# Substitutions in a minibinder directed at a loop surface of lysozyme g

The binder covers a patch of loops on lysozyme g from Euteleosteomorpha, where lysines and arginines lie among prolines, a valine and a tryptophan. This surface offers positive charges, nonpolar packing sites and exposed backbone.

Target sequence: MAFLWAWLGDFMKVKSKYGDIMEVKTTGASKETADADGHARGYSGVTASERMAEYDKDDINNYIDIIREVGKEYEIAPALICGIISRETRGGRAIRKPSPPIVPKQGWGDYGRGFGLMQVDVDPNGGNHKRRGEWDSETHLEQATGILIDFINEIKDKFPDCTEEQQLKGGIAAYNQGIGAIHSLCKRVDENTTGKDYSNDVVARAQWYHNNLV

Starting minibinder: DDEELYIVEKVKDGNEYDFMLRKKGNSDELQIYPVYEEDEDVEFEFDDEFREEMEERFDELRQ

Here is the predicted structure of the unmutated complex.
Amino acid sequence: MAFLWAWLGDFMKVKSKYGDIMEVKTTGASKETADADGHARGYSGVTASERMAEYDKDDINNYIDIIREVGKEYEIAPALICGIISRETRGGRAIRKPSPPIVPKQGWGDYGRGFGLMQVDVDPNGGNHKRRGEWDSETHLEQATGILIDFINEIKDKFPDCTEEQQLKGGIAAYNQGIGAIHSLCKRVDENTTGKDYSNDVVARAQWYHNNLV
Amino acid sequence: DDEELYIVEKVKDGNEYDFMLRKKGNSDELQIYPVYEEDEDVEFEFDDEFREEMEERFDELRQ
Repeated sequence: MAFLWAWLGDFMKVKSKYGDIMEVKTTGASKETADADGHARGYSGVTASERMAEYDKDDINNYIDIIREVGKEYEIAPALICGIISRETRGGRAIRKPSPPIVPKQGWGDYGRGFGLMQVDVDPNGGNHKRRGEWDSETHLEQATGILIDFINEIKDKFPDCTEEQQLKGGIAAYNQGIGAIHSLCKRVDENTTGKDYSNDVVARAQWYHNNLV
Repeated sequence: DDEELYIVEKVKDGNEYDFMLRKKGNSDELQIYPVYEEDEDVEFEFDDEFREEMEERFDELRQ
């Protein structure tokens, strides 16, 4: 019985200071996002997100220890970090090998605007961050997760009467497009995000990773 | 309205430092941004020689 309580305590600690990722509503990936992916072509919605997450599972698992450490440190679900890494870089595969102009150098995506597994935005006209650590390091995940949490807190300030789960989803959407692009948590939170599905897709992938990896 | 953007590195004292090189729209002006975290032990002078090198690197990459 002591190990059960310890296990439950660890689960509750990782469950999130910022709402429950498993209770966030999602419609999954758009058809456009799925069609761009060779393993989800012809699908849409949650099924598409789950196929992409499953395909990226082994690549994500290479980093699972540092993902769990960062989730624990920042009190955010490790599964959410997994979901972002899958969506942003396919578990790192998308940026591991240079493919100019889109991947001009190892670890650099989005034509050089994004750095690392979670694509920290270094564009002076965008996020204006400076890279920290190596592209697949714990230091990078700490920086990126801190940025995500800053967006979640900005969303809480902007929409204080929404639920914690709505605010979490809004923060995920803001991670993609910034706080100024988020006008409502009640409808079309993703309307200005990449593929118009960013938070929906990330949440669906994160929920899959919660059930199947983390 | 199109832009061209590249990441290049310079080596100083055995360490690599990344820069973003950008030209926007129909502008001929090369914009150069350090994208590494600055500290007191590293400094690059943006003199004429540095800028000419970066113009050359940009032109090579756009081929």

The 63-residue binder meets the patch with three strands; residues cited with numbers of 100 or above belong to the target. On the first strand, Glu3 pairs with Arg113, Glu9 pairs with Lys105, and Ile7 lies against Trp108. On the second, Asp18 forms salt bridges with Lys105 and Arg131, Met20 covers Val122 and Pro124, and Arg22 pairs with Asp123. The third runs alongside target residues Lys130 to Arg132.

All structures and changes in binding described here are predictions, not measurements. Each variant is made from the running best and compared with it, and its substitutions are carried forward only if it is favored.

## 1. V35I/E37D

V35I/E37D is predicted to be tolerated without benefit, so the starting design remains the running best. Ile35 keeps the contact with Trp108 and the backbone hydrogen bond to Arg131 but loses Val122. The shorter Asp37 still pairs with Arg132 and adds a backbone bond to Arg131. Gains and losses may cancel.

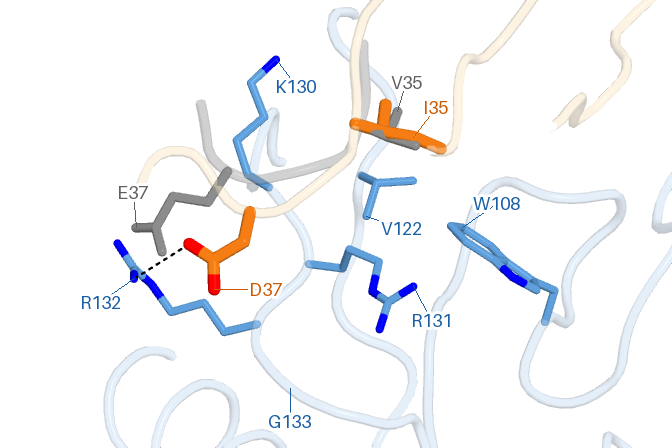
V35I/E37D near Trp108, Val122, Arg131 and Arg132, with old side chains gray, new ones orange and target residues blue. Each close-up shows one of several predicted models, with close polar atoms joined by dashes; the text follows the consensus of the predictions, so the two can differ.

## 2. E3K/D18Y

E3K/D18Y is disfavored by the calculation. No reliable placement emerges, but both substitutions remove carboxylates that paired with basic target residues, and Lys3 could be repelled by Arg113.

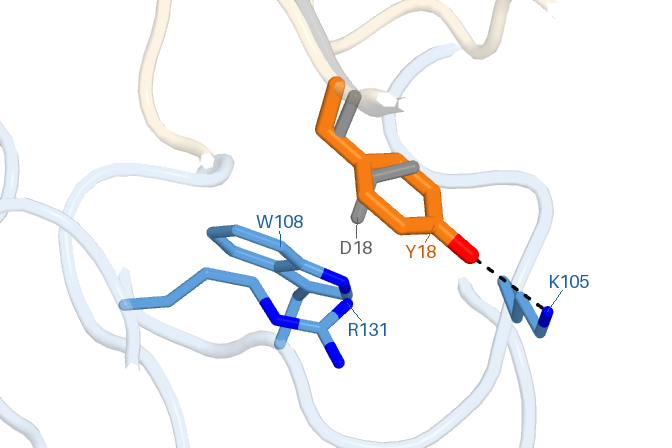
D18Y beside target Lys105, Trp108 and Arg131.

## 3. M20Y/E37Y

The predicted effect of M20Y/E37Y is negative, and the binding geometry becomes uncertain. A rigid ring may fit Val122 and Pro124 less well than flexible methionine, while Tyr37 cannot reproduce the salt bridge to Arg132.

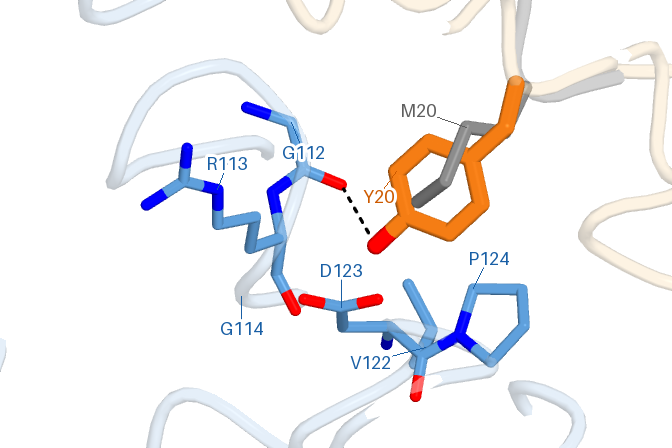
M20Y among target Arg113, Val122, Asp123 and Pro124.

## 4. L5Q/D18G

L5Q/D18G is predicted to be damaging. Polar glutamine replaces the leucine that rested on Gly112 and Arg113. Glycine removes the side chain facing Lys105, Trp108 and Arg131, and generally suits strands poorly. Either could matter, but the complex is too uncertain to tell.

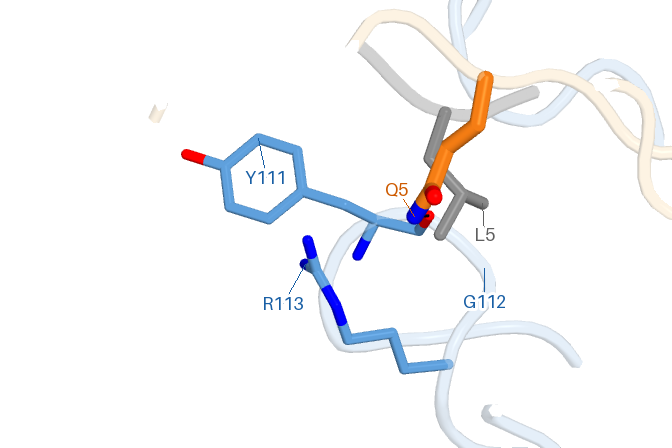
L5Q beside target Tyr111, Gly112 and Arg113.

## 5. D18N/N26D

With D18N/N26D the modelled interface improves, and this variant becomes the running best. Asn18 gives up the salt bridges but stays against Trp108 and hydrogen-bonds to Arg131, while Ile7 gains a backbone bond to Ile102. A neutral amide may be easier than a carboxylate to shield from water beside tryptophan. Asp26, in a loop, makes no persistent contact, although its contribution cannot be excluded.

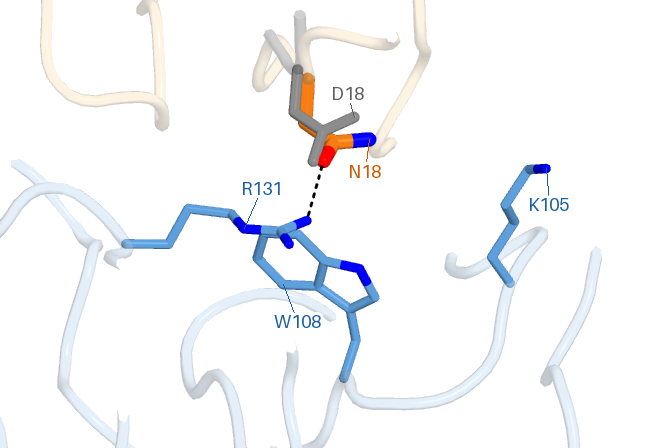
D18N with target Lys105, Trp108 and Arg131.

## 6. Q31E/Y33N

Q31E/Y33N is strongly favored by the calculation, and both third-strand substitutions join the running best. Glu31 just reaches Asn125, and Asn33 rests on Pro124 as tyrosine did. Met20 gains contact with Asp123, and Asn18 switches its hydrogen bond to Lys105, while backbone bonds to Ile102 and Lys130 disappear. A smaller residue at 33 may let the sheet settle differently, and added negative charge may suit the basic patch, but the contacts do not explain so large a gain.

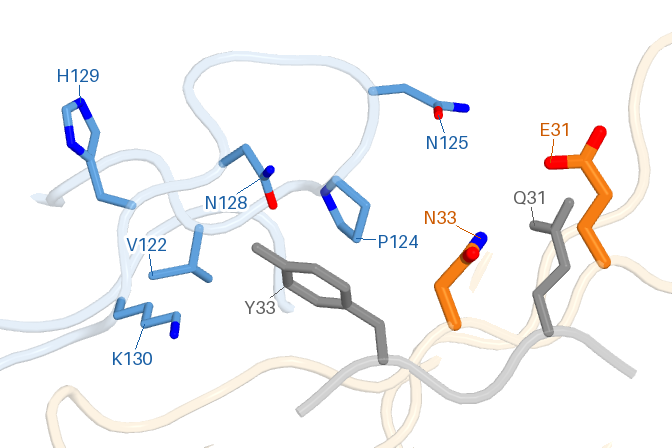
Q31E/Y33N near target Pro124, Asn125 and Lys130.

## 7. P34L/E45D

The modelled interface deteriorates sharply with P34L/E45D. Pro34 only grazed Pro124, and neither Leu34 nor loop residue 45 holds a steady contact. The losses fall on neighbors: Val35 leaves Pro124, and Val35 and Tyr36 lose backbone hydrogen bonds to Arg131. This suggests a shifted third strand, without identifying which substitution is responsible.

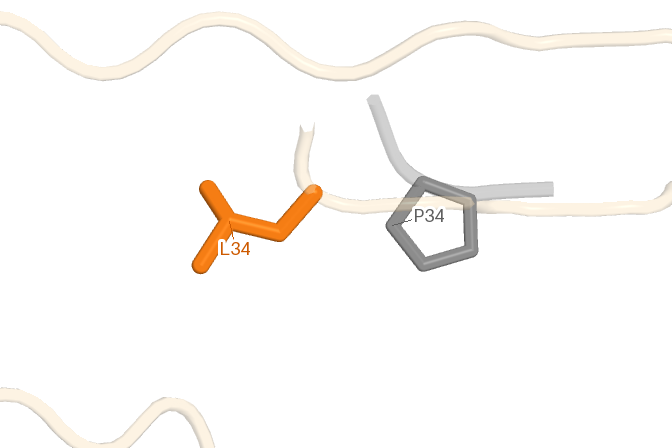
P34L, with no target residue near enough to be drawn.

## 8. E3D/E38D

E3D/E38D is predicted to be highly damaging. In the running best, Glu3 pairs with Arg113, while Glu38, in the loop after the third strand, pairs with Arg132 and bonds to the Arg131 backbone. Both aspartates merely brush these partners, and a new Asp1 bridge to Arg113 does not compensate. Since charge is conserved, shorter reach is a likely cause.

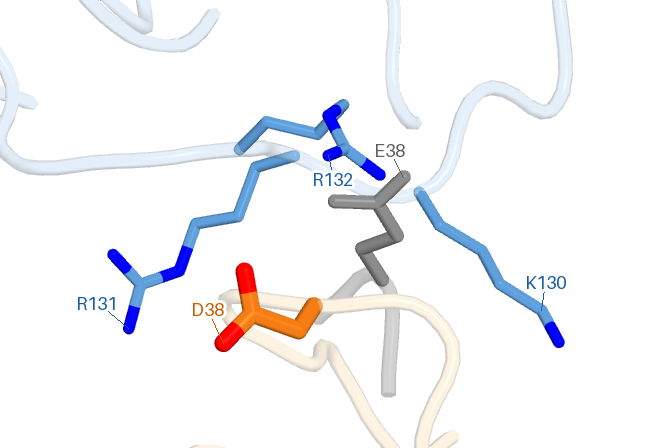
E38D beside target Lys130, Arg131 and Arg132.

## 9. N18D/E38P

The calculation disfavors N18D/E38P. Asp18 recovers its salt bridges to Lys105 and Arg131, but Pro38 trades the interactions with Arg131 and Arg132 for contact with Lys130. Proline has neither a charge nor a backbone NH, which may account for part of the decline.

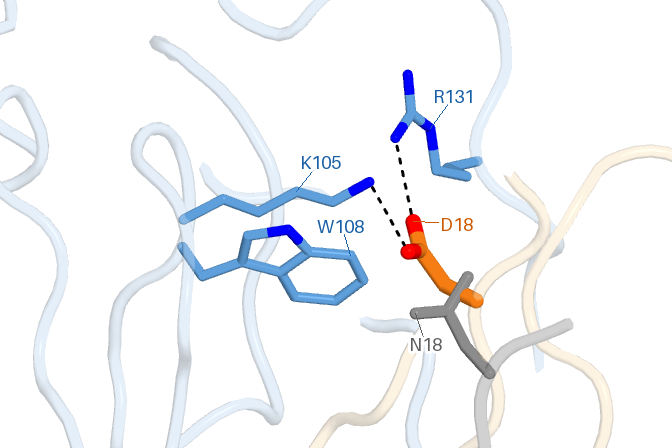
N18D facing target Lys105, Trp108 and Arg131.

## 10. E37Q/E38P

For E37Q/E38P the predicted effect is strongly negative. Gln37 makes a backbone bond to Arg131, which Glu37 lay against, but Pro38 disengages and Val35 leaves Pro124. Removing adjacent acids plausibly weakens attraction to this basic target loop.

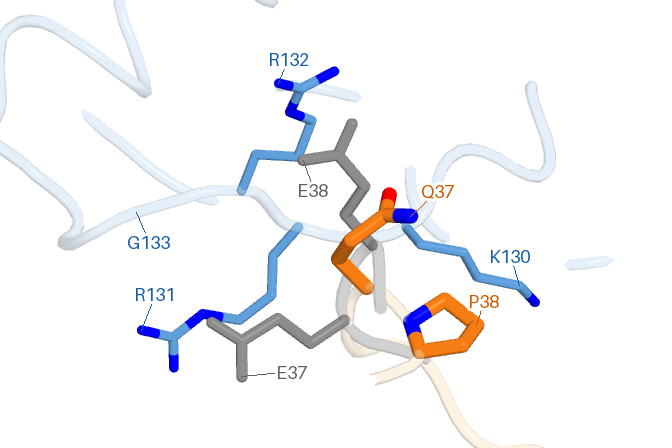
E37Q/E38P along target Lys130 to Gly133.

## 11. N18Y/K24I

N18Y/K24I is predicted to be damaging. Tyr18 lies against Trp108 and Arg131 but lacks the hydrogen bond to Lys105, and Ile24 loses lysine's glancing contact with Asn125. Arg22 and Val35 also lose packing, perhaps because the sheet moves to accommodate the ring.

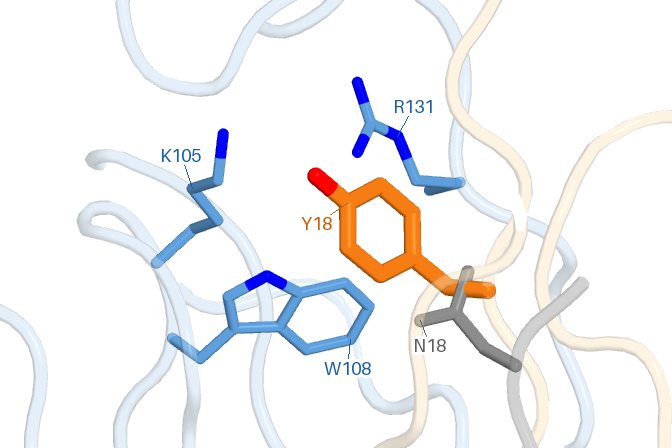
N18Y alongside target Lys105, Trp108 and Arg131.

## 12. L5I/E38D

L5I/E38D is strongly disfavored by the calculation. Ile5, branched closer to the backbone than leucine, retains Arg113 but loses Tyr111. Asp38 has no lasting partner. Shortening Glu38 again accompanies a large decline, though again alongside another substitution.

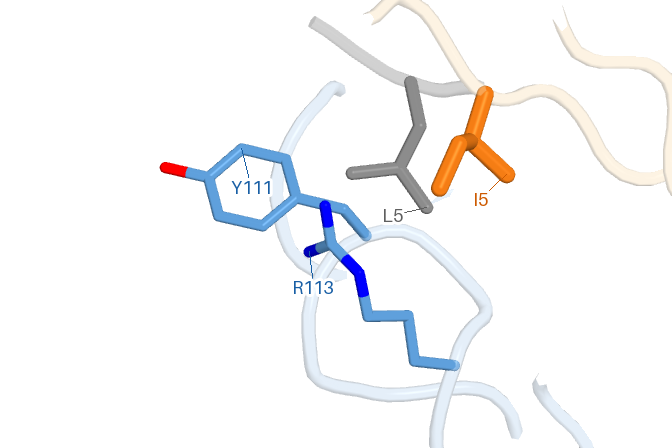
L5I beside target Tyr111 and Arg113.

## 13. Y6W/N18E

With Y6W/N18E the modelled interface deteriorates markedly. Trp6 extends tyrosine's contact with Pro101 to Pro100 and Pro104, and Glu18 forms salt bridges with Lys105 and Arg131. However, Val35 loses Pro124 and its backbone bond to Arg131. The local gains may come at the expense of the third strand's fit.

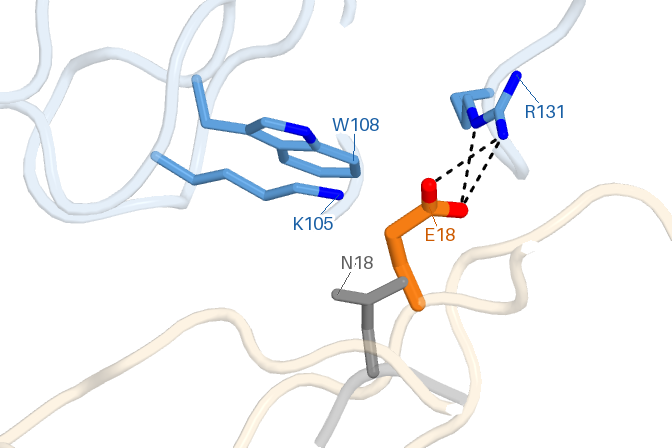
N18E near target Lys105, Trp108 and Arg131.

## 14. L5V/V35Y/E38Q

L5V/V35Y/E38Q is predicted to be severely damaging, and no dependable complex results. Tyrosine may be too large for the space Val35 occupies among Trp108, Val122 and Pro124. Val5 also has less reach toward Tyr111, and Gln38 lacks the charge that paired with Arg132.

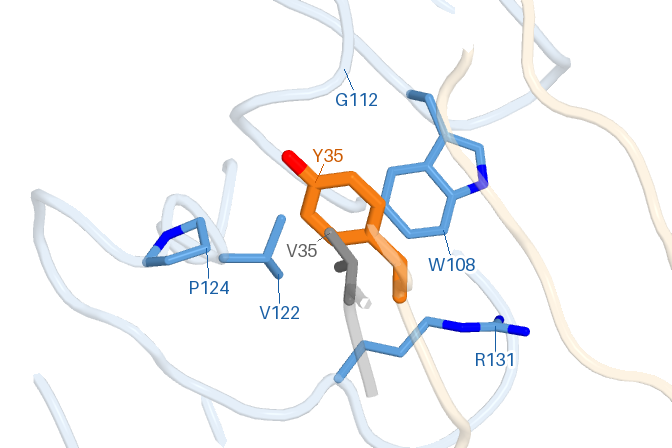
V35Y among target Trp108, Val122, Pro124 and Arg131.

## 15. R22P/N33Q

The predicted effect of R22P/N33Q is strongly negative, with the binder's position left unresolved. Proline removes Arg22's salt bridge to Asp123 and hydrogen bond to Asn125, and may distort the second strand. Lengthening Asn33 against Pro124 could also contribute.

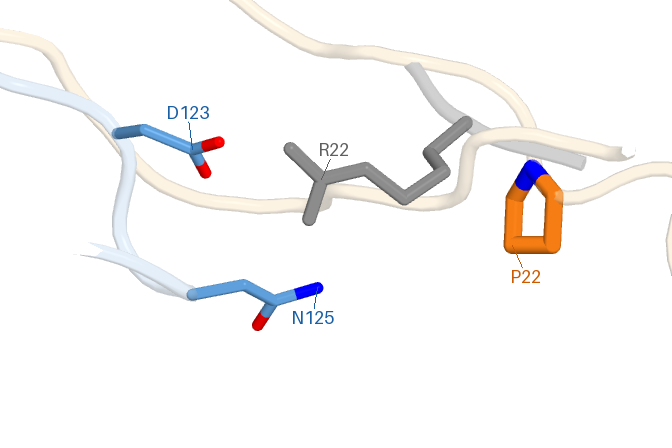
R22P, superimposed on the earlier design's pose, near target Asp123 and Asn125.

## 16. N18H/E38L

The calculation heavily disfavors N18H/E38L. Without a trustworthy arrangement, only the old contacts guide interpretation: leucine cannot replace Glu38's salt bridge to Arg132, and the bulkier histidine may not reproduce Asn18's fit between Lys105 and Trp108.

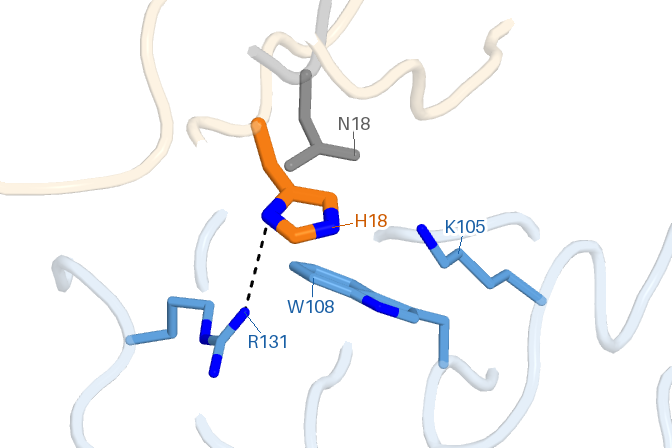
N18H beside target Lys105, Trp108 and Arg131.

## 17. V11I/P34L/E37Q

V11I/P34L/E37Q is predicted to be advantageous and becomes the running best. Leu34 now lies against Lys130, whose long aliphatic stem can accept a nonpolar partner. Gln37 leaves Arg131 and grazes Lys130, while position 11 still has no steady contact. Ile7 regains its backbone bond to Ile102, Met20 recovers Val122, and Asn18 bonds to Arg131 instead of Lys105. P34L and E37Q each appeared in a strongly disfavored variant, so their effects may depend on context, and no single substitution can be credited.

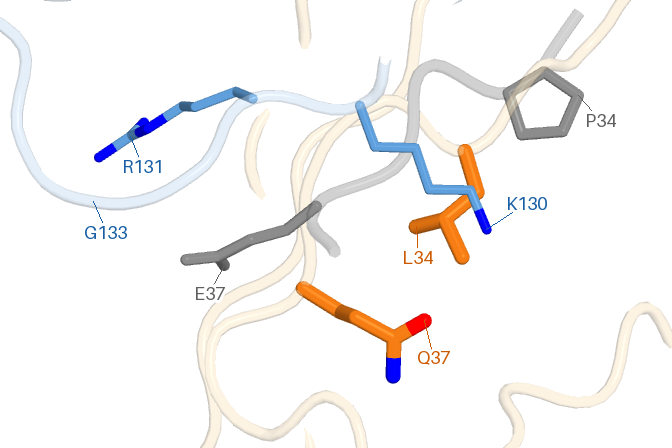
P34L/E37Q near target Lys130, Arg131 and Gly133.

## The resulting design and the target's preferences

Variant 17 is the best design overall, with a confidently modelled interface that is strongly favored over the start. It carries V11I/D18N/N26D/Q31E/Y33N/P34L/E37Q.

Final sequence: DDEELYIVEKIKDGNEYNFMLRKKGDSDELEINLVYQEDEDVEFEFDDEFREEMEERFDELRQ

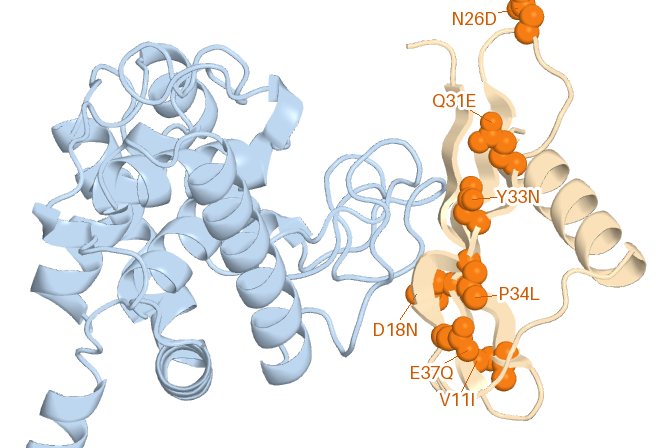
The final complex, with the target pale blue, the binder pale orange and side chains that differ from the start as orange spheres.

The predictions favor a sheet that combines nonpolar packing with backbone hydrogen bonds. Binder Leu5, Tyr6 and Ile7 cover target residues between Pro101 and Arg113, Met20 and Val35 meet Val122, and Leu34 meets Lys130. Ile7 and Val35 also bond to the backbones of Ile102 and Arg131. Small neutral amides appear suitable at 18, against Trp108, and at 33, against Pro124.

Around this center, the predictions favor long charged side chains: Glu3 for Arg113, Glu9 for Lys105, Arg22 for Asp123 and an acid for Arg132. Every variant replacing Glu38 is disfavored, although Glu40 supplies that salt bridge in the final model.

Because no substitution is tested alone, the cautions are inferences. The calculations argue against aromatic rings at 18, 20 or 35, shortened acids at 3 or 38, proline at 22 or 38, and extra salt bridges gained at the cost of the third strand's fit against Arg131.